# Reading a nanobody interface, side chain by side chain

The target is a coil-containing protein from Clostridia, possibly a single domain of it: MSRNEIEQKIRDLKTRLSCQESDIGDWKVAKCMEYSTLGLEAPYDFQELHEKRQAVRNEIDALEAELKIAPISEEEIA

The starting binder is a nanobody of 114 residues: DVQLQESGGGLVQAGGSLRLSCAASGSISSMKVSGWWRQAPGKEREFVARIDSGGLTVLADSVKGRFTISIDSAENTLALQMNRLKPEDTAVYYCFAIDSDVYWGQGTQVTVSS

The two are predicted to dock like this:
């Protein structure tokens, strides 16, 4: 992947964590926390939600790290 | 400061297999990403494979289905299993690992004869 493609992938993954319509978005975490605070059964599988979100965070971290060793290209200069 | 040392390179006939290992002085499984690059004489370096801290792997299209990358946490090693080797796989293979800093091994030669 080019540096631009890596950066675009990072943005897309971050959006997947924050977007209100994402199946793993911050809104689901907030709802699970509300129910947990009230002593109610979580409306979603909170463990599964965490695992899916953690996989996305790991991929973001890996892509950001990969930018450190990606060769500088003419695309980046343009 | 993490030191990386490759082993397992050598000469093999086409169709054969080799297993490269990369021993780390620090925890390899805690790295954000680790993997392998290769460089053939007169060519630019080429990405081969990576594995992230959650175990997600990515391989270059040229090696998919033939190579497998893994971490052995007990031995603290990164491995590259190379099957159905072709002469075009001939290169020096370098392991890398990245956390806040970038670490590279010295490289191990892999030569695939026809």
């Amino acid at each position: 992947m080019s540096r631009n493609e890596i950066e675009q992938k990072i943005r897309d993954l971050k959006t997947r964590l924050s977007c209100q319509e994402s199946d793993i978005g911050d809104w689901k975490v907030a709802k699970c926390m509300e129910y947990s605070t009230l002593g109610l059964e979580a409306p979603y599988d909170f463990q599964e939600l965490h695992e899916k979100r953690q996989a996305v965070r790991n991929e973001i971290d890996a892509l950001e790290a990969e930018l450190k060793i990606a060769p500088i290209s003419e695309e980046e200069i343009a | 400061d993490v030191q990386l040392q490759e082993s397992g390179g050598g000469l093999v006939q086409a169709g054969g297999s080799l297993r490269l290992s990369c021993a780390a002085s620090g925890s390899i499984s805690s790295m954000k990403v680790s993997g392998w690059w290769r460089q053939a004489p007169g060519k630019e370096r080429e990405f081969v494979a990576r594995i992230d801290s959650g175990g997600l792997t990515v391989l270059a299209d040229s090696v998919k289905g033939r190579f497998t990358i893994s971490i052995d946490s007990a031995e603290n090693t990164l491995a590259l299993q190379m099957n159905r080797l072709k002469p075009e796989d001939t290169a020096v293979y370098y392991c890398f690992a990245i956390d806040s800093d970038v670490y590279w091994g010295q490289g191990t030669q892999v030569t695939v004869s026809s």

The site is a helical stretch of the target running from Asn58 to Ile69. It offers three acidic side chains (Glu59, Asp61 and Glu66), two small alanines (Ala62 and Ala65), and Lys68 beside the hydrophobic Ile69. The nanobody meets it with all three CDR loops and some framework residues. Numbering is sequential along each chain and follows no antibody scheme.

Every structure and outcome here is computed, and none has been tested experimentally. Each candidate is made from the best design so far and compared with it.

## The CDR2 edge and the CDR3 loop

The binder's Ser53 grazes the target's Asn58, and its Leu56 rests against Glu59. Do Ser53Asp and Leu56Trp together reduce binding?

Prediction: Yes, they reduce it. The candidate has no reliable pose. An added negative charge near an acidic surface could be responsible, as could the bulky tryptophan, but the two cannot be separated.

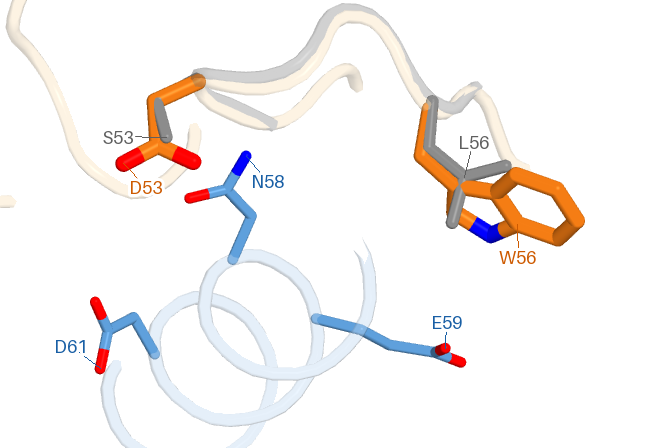
Ser53Asp and Leu56Trp overlaid on the earlier pose near target Asn58, Glu59 and Asp61, with old side chains gray, new ones orange and target residues blue. Dashes in these pictures mark polar contacts in a single prediction; only those that persist from model to model count as bonds in the text.

In CDR3, the backbone of Ser100 hydrogen-bonds to the target's Lys68. Is Ser100Arg likely to make the binder stickier?

Prediction: No, likely unchanged. Arginine keeps the same backbone bond, which probably depends little on the side chain. Ser100 stays.

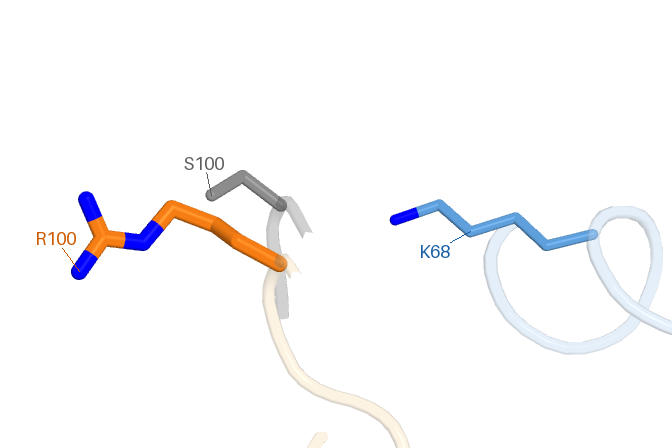
Ser100Arg beside the target's Lys68.

The binder's Ile98 lies against the target's Ala65 and Ile69. Is Ile98Arg a better binder, a worse binder or equivalent?

Prediction: Worse binder. No convincing complex emerges. This patch is nonpolar, so a charged group is probably a poor substitute for isoleucine's branched hydrocarbon.

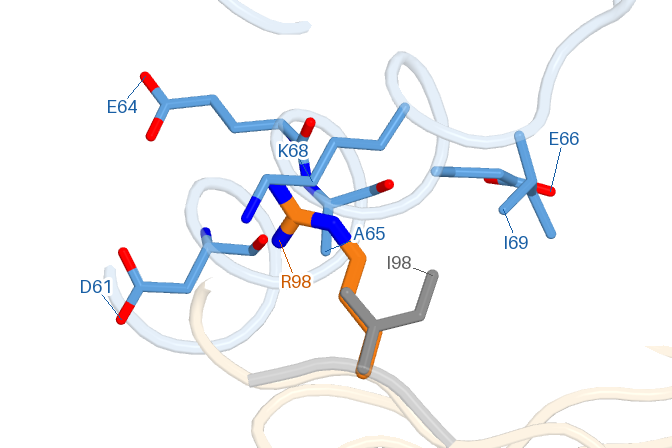
Ile98Arg overlaid on the earlier pose, with target Ala65, Glu66, Lys68 and Ile69.

## CDR2 beside Asn58 and Glu59

The binder's Gly54 makes only glancing contact with the target's Asn58. Does Gly54Asn reduce binding?

Prediction: Yes, it reduces it, and the pose becomes uncertain. So faint a contact does not explain the loss. Glycine may allow a loop shape that other residues adopt less easily.

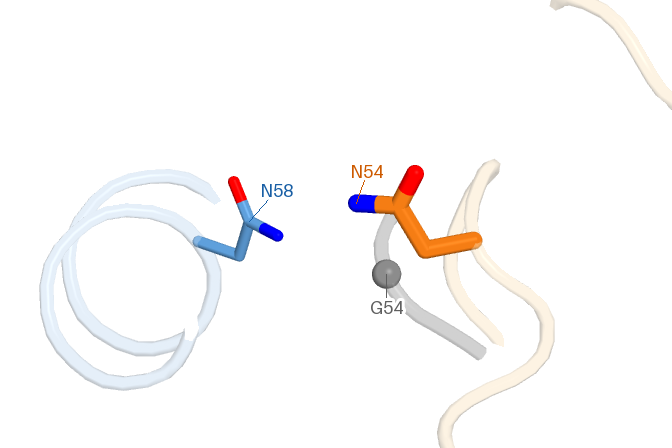
Gly54Asn next to the target's Asn58.

The binder's Asp52 also sits against Asn58. Is Asp52Leu likely to make the binder stickier?

Prediction: No, likely less sticky. The candidate cannot be placed with confidence. Leucine is similar in shape but cannot hydrogen-bond through its side chain, a plausible drawback in such polar surroundings.

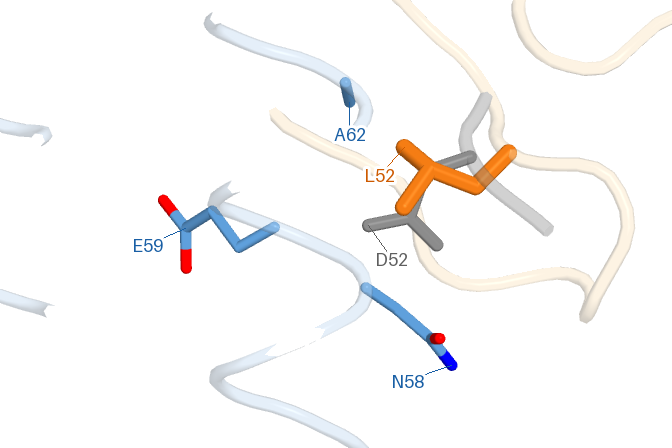
Asp52Leu near target Asn58, Glu59 and Ala62.

Starting again from Asp52 and its contact with Asn58, how does Asp52Asn compare: better, worse or equivalent?

Prediction: Better binder. Asn52 keeps that contact and adds a hydrogen bond to the target's Glu59, while the binder's Arg50 gains a salt bridge to the same glutamate. The amide probably helps by removing charge repulsion and supplying a hydrogen-bond donor. This becomes the best design so far.

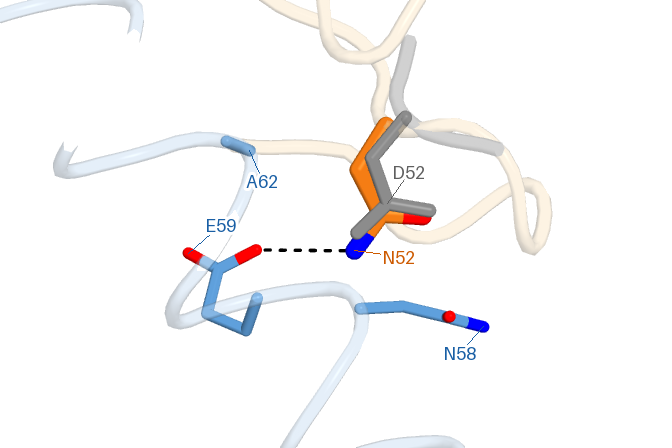
Asp52Asn near target Asn58, Glu59 and Ala62.

## The surface around Glu66

The binder's Gly54 brushes the target's Asn58, and its Phe96 leans on Ile69. Do Gly54Pro and Phe96Tyr together reduce binding?

Prediction: Yes, they reduce it, leaving no dependable pose. Proline restricts the backbone, and replacing this glycine has already hurt once, so it is the likelier cause. The pair does not reveal what tyrosine does alone.

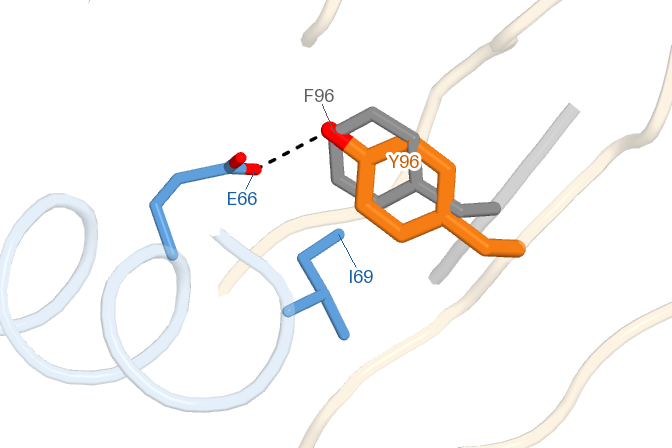
Phe96Tyr beside target Glu66 and Ile69.

The binder's Arg50 now forms salt bridges with the target's Glu59 and Glu66. Is Arg50Tyr likely to make the binder stickier?

Prediction: No, likely far less sticky. No clear pose is found. Tyrosine is large and can hydrogen-bond, but it lacks the positive charge that seems to matter between these two glutamates.

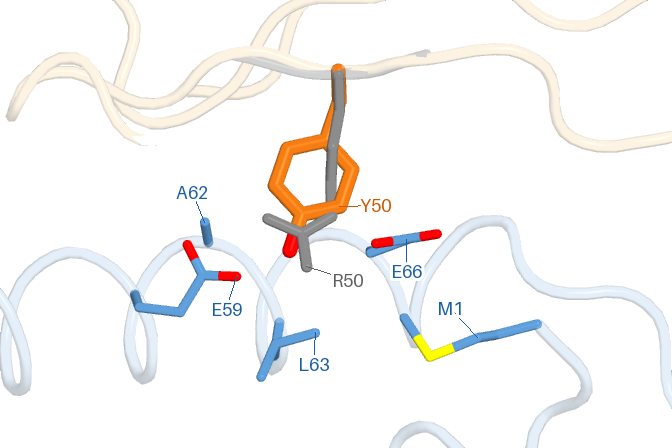
Arg50Tyr overlaid on the earlier pose, with target Glu59, Ala62, Leu63 and Glu66.

In CDR1, Val33 touches the target's Ala62. Is Val33Thr better, worse or equivalent?

Prediction: A much better binder. Thr33 retains the Ala62 contact and now also presses against the target's Glu66 and hydrogen-bonds to it. Threonine is nearly valine's shape, with a hydroxyl in place of one methyl, so it probably adds a polar partner without disturbing the fit. Thr33 joins Asn52 in the best design so far.

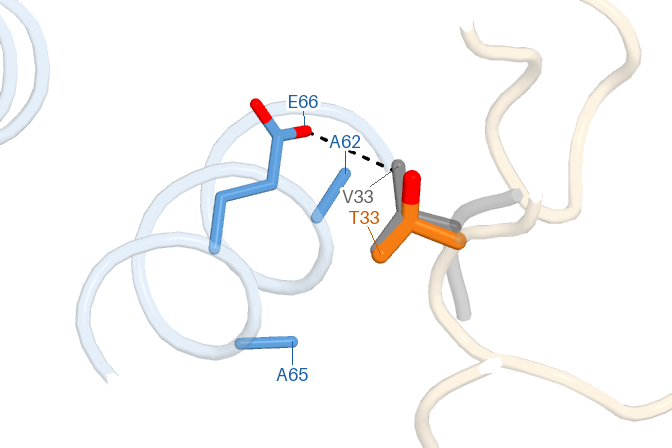
Val33Thr with target Ala62, Ala65 and Glu66.

The binder's Arg50 still bridges Glu59 and Glu66, and also lies against the latter. Does Arg50Val reduce binding?

Prediction: Yes, it reduces it sharply. The candidate has no trustworthy pose. Short, neutral valine can form neither salt bridge and, like tyrosine, presumably leaves the glutamates without a charged partner.

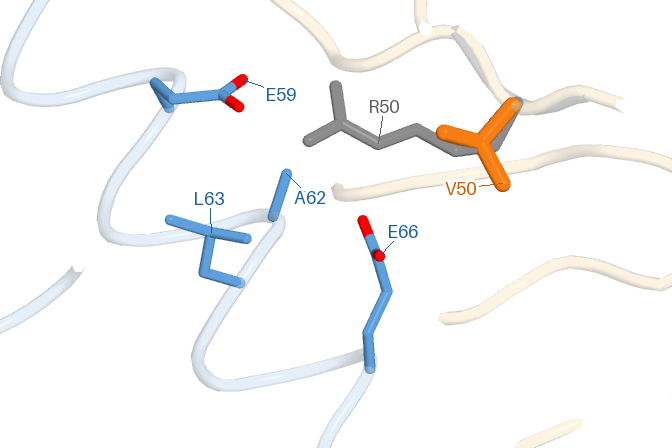
Arg50Val overlaid on the earlier pose, with target Glu59, Ala62, Leu63 and Glu66.

The binder's Ser53 only skims the target's Asn58, while Phe96 contacts Ile69. Are Ser53Arg and Phe96Tyr together likely to make the binder stickier?

Prediction: Yes, likely stickier. Arg53 forms a salt bridge with the target's Asp61. Tyr96 keeps the Ile69 contact, meets Glu66 and hydrogen-bonds to it, although Arg50 gives up its own salt bridge there. Both new side chains plausibly suit an acidic surface, but neither can take the credit alone. Both are carried forward.

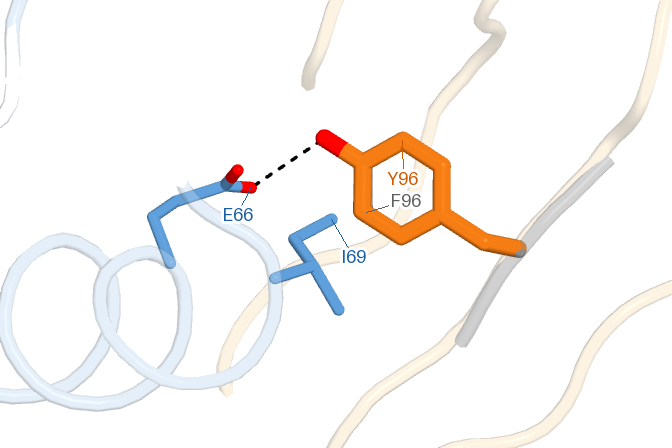
Phe96Tyr with the target's Glu66 and Ile69.

## CDR3 along Ala65 to Ile69

The binder's Ile98 covers the target's Ala65 and Ile69. Is Ile98Lys better, worse or equivalent?

Prediction: A much worse binder, with no well-defined pose. As with arginine, the likely problem is a charge placed on a nonpolar patch, even though acidic residues lie nearby.

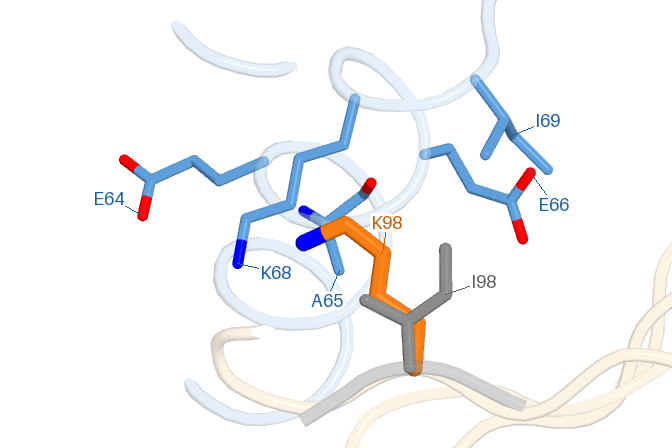
Ile98Lys overlaid on the earlier pose, with target Ala65, Glu66, Lys68 and Ile69.

The binder's Tyr96 hydrogen-bonds to the target's Glu66 and nestles against both it and Ile69. Does Tyr96Arg reduce binding?

Prediction: Yes, it reduces it greatly. Arg96 makes a salt bridge with Glu66 and still touches Ile69, but its neighbors suffer. Thr33 loses its hydrogen bond to Glu66, Arg50 no longer lies against that residue, and Trp37 loses contact with Ile69. The aromatic ring may support a local fit that is worth more than the new salt bridge.

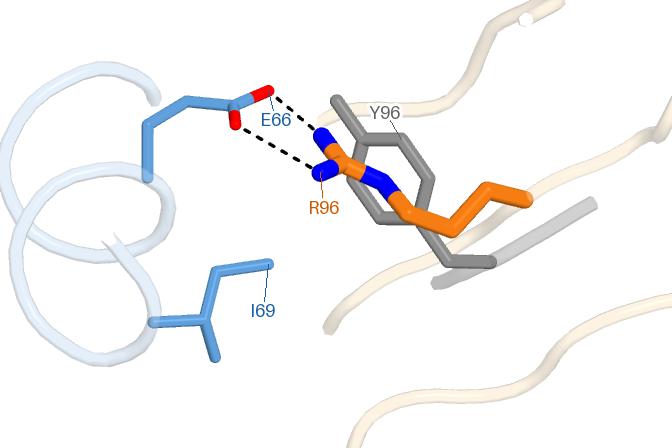
Tyr96Arg beside target Glu66 and Ile69.

The binder's Ser100 still reaches the target's Lys68 through a backbone hydrogen bond. Is Ser100Gly likely to make the binder stickier?

Prediction: No, likely unchanged. Gly100 keeps the bond, and neighboring Asp99 loses its backbone bond to Lys68 at no evident cost. Serine, arginine and glycine all fare alike, suggesting that this side chain contributes little. Serine is retained.

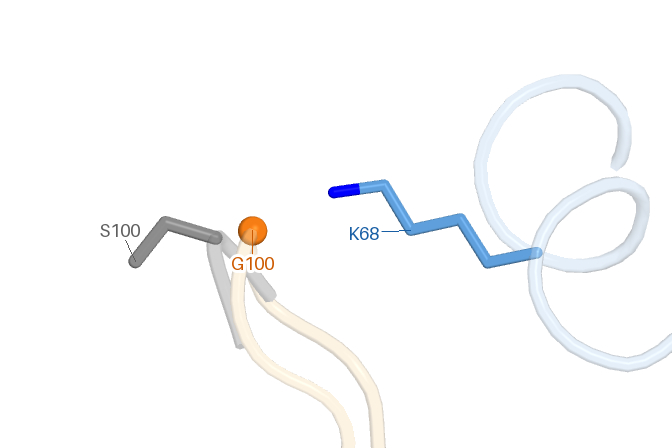
Ser100Gly beside the target's Lys68.

## CDR2 and the Glu59 contacts

The binder's Asn52 touches the target's Asn58 and hydrogen-bonds to Glu59, while Gly54 just grazes Asn58. Is the combination of Asn52Thr and Gly54Asn better, worse or equivalent?

Prediction: A much worse binder. Thr52 contacts the target's Ala62 instead, and Asn54 settles against Asn58. Both the hydrogen bond from position 52 and Arg50's salt bridge to Glu59 disappear, which probably contributes to the drop. Gly54Asn was also unfavorable alone, so the blame cannot go to threonine alone.

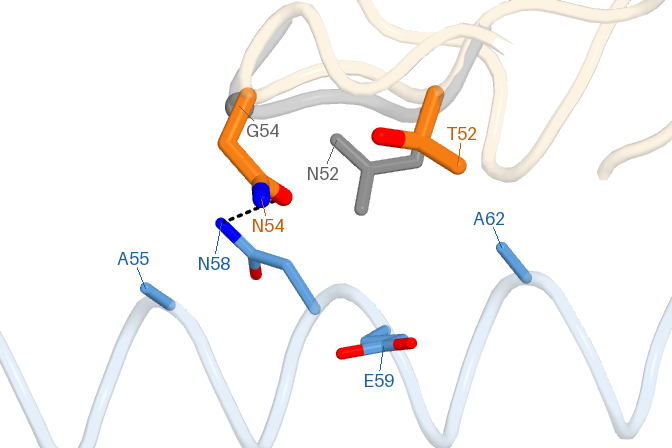
Asn52Thr and Gly54Asn with target Ala55, Asn58, Glu59 and Ala62.

The binder's Arg50 pairs with the target's Glu59 and rests on Glu66, and Gly54 lightly touches Asn58. Do Arg50Val and Gly54Ser together reduce binding?

Prediction: Yes, they reduce it heavily, and no credible pose remains. Arg50Val caused a large loss by itself earlier and could account for this one. Serine's effect is unknown.

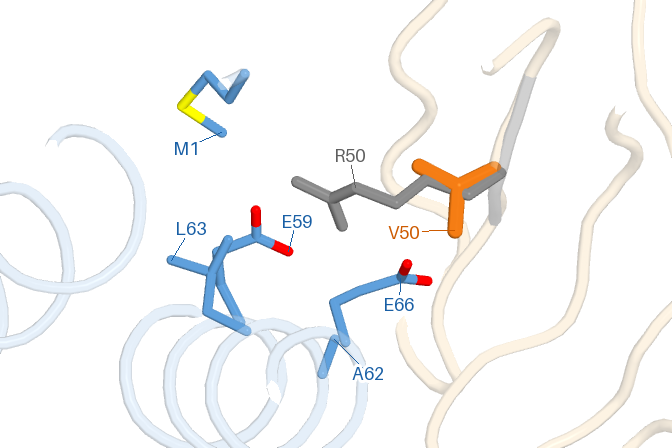
Arg50Val overlaid on the earlier pose, with target Glu59, Ala62, Leu63 and Glu66.

## The interface as a whole

The best design overall carries Val33Thr, Asp52Asn, Ser53Arg and Phe96Tyr. It is predicted to bind far better than the starting nanobody, with moderate confidence in the modelled interface.

Its sequence is: DVQLQESGGGLVQAGGSLRLSCAASGSISSMKTSGWWRQAPGKEREFVARINRGGLTVLADSVKGRFTISIDSAENTLALQMNRLKPEDTAVYYCYAIDSDVYWGQGTQVTVSS

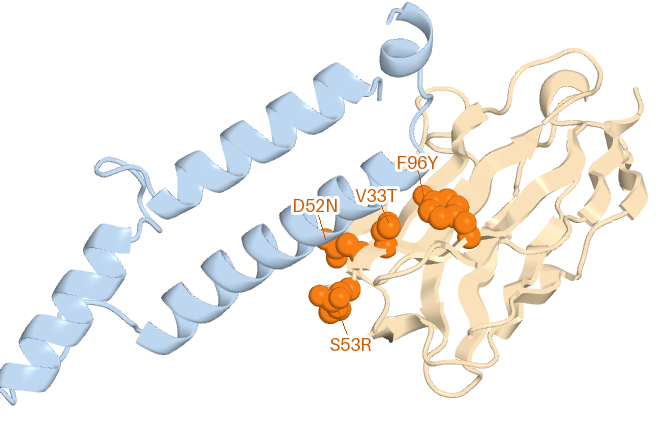
The final complex, with the target pale blue, the binder pale orange and the side chains that differ from the start shown as orange spheres.

The predictions favor a binder that meets the target's acidic residues with well-placed donors and positive charges. For Glu59, that means arginine at binder position 50 and asparagine at 52. For Glu66, it means threonine at 33. Arginine at 53, reaching Asp61, and tyrosine at 96, spanning Glu66 and Ile69, are favored as a pair.

Around the target's Ala65 and Ile69, the predictions favor nonpolar contact from the binder's Ile98, accompanied by Trp37, Val102 and Trp104, which were never varied. Position 100 binds the target's Lys68 through its backbone and tolerates very different side chains.

The edits to avoid, on these predictions, are replacing Arg50 or Gly54, putting leucine at 52, and placing a positive charge at 96 or 98. Even on this acidic helix, added positive charge is favored only where it reaches an acid and preserves the surrounding fit.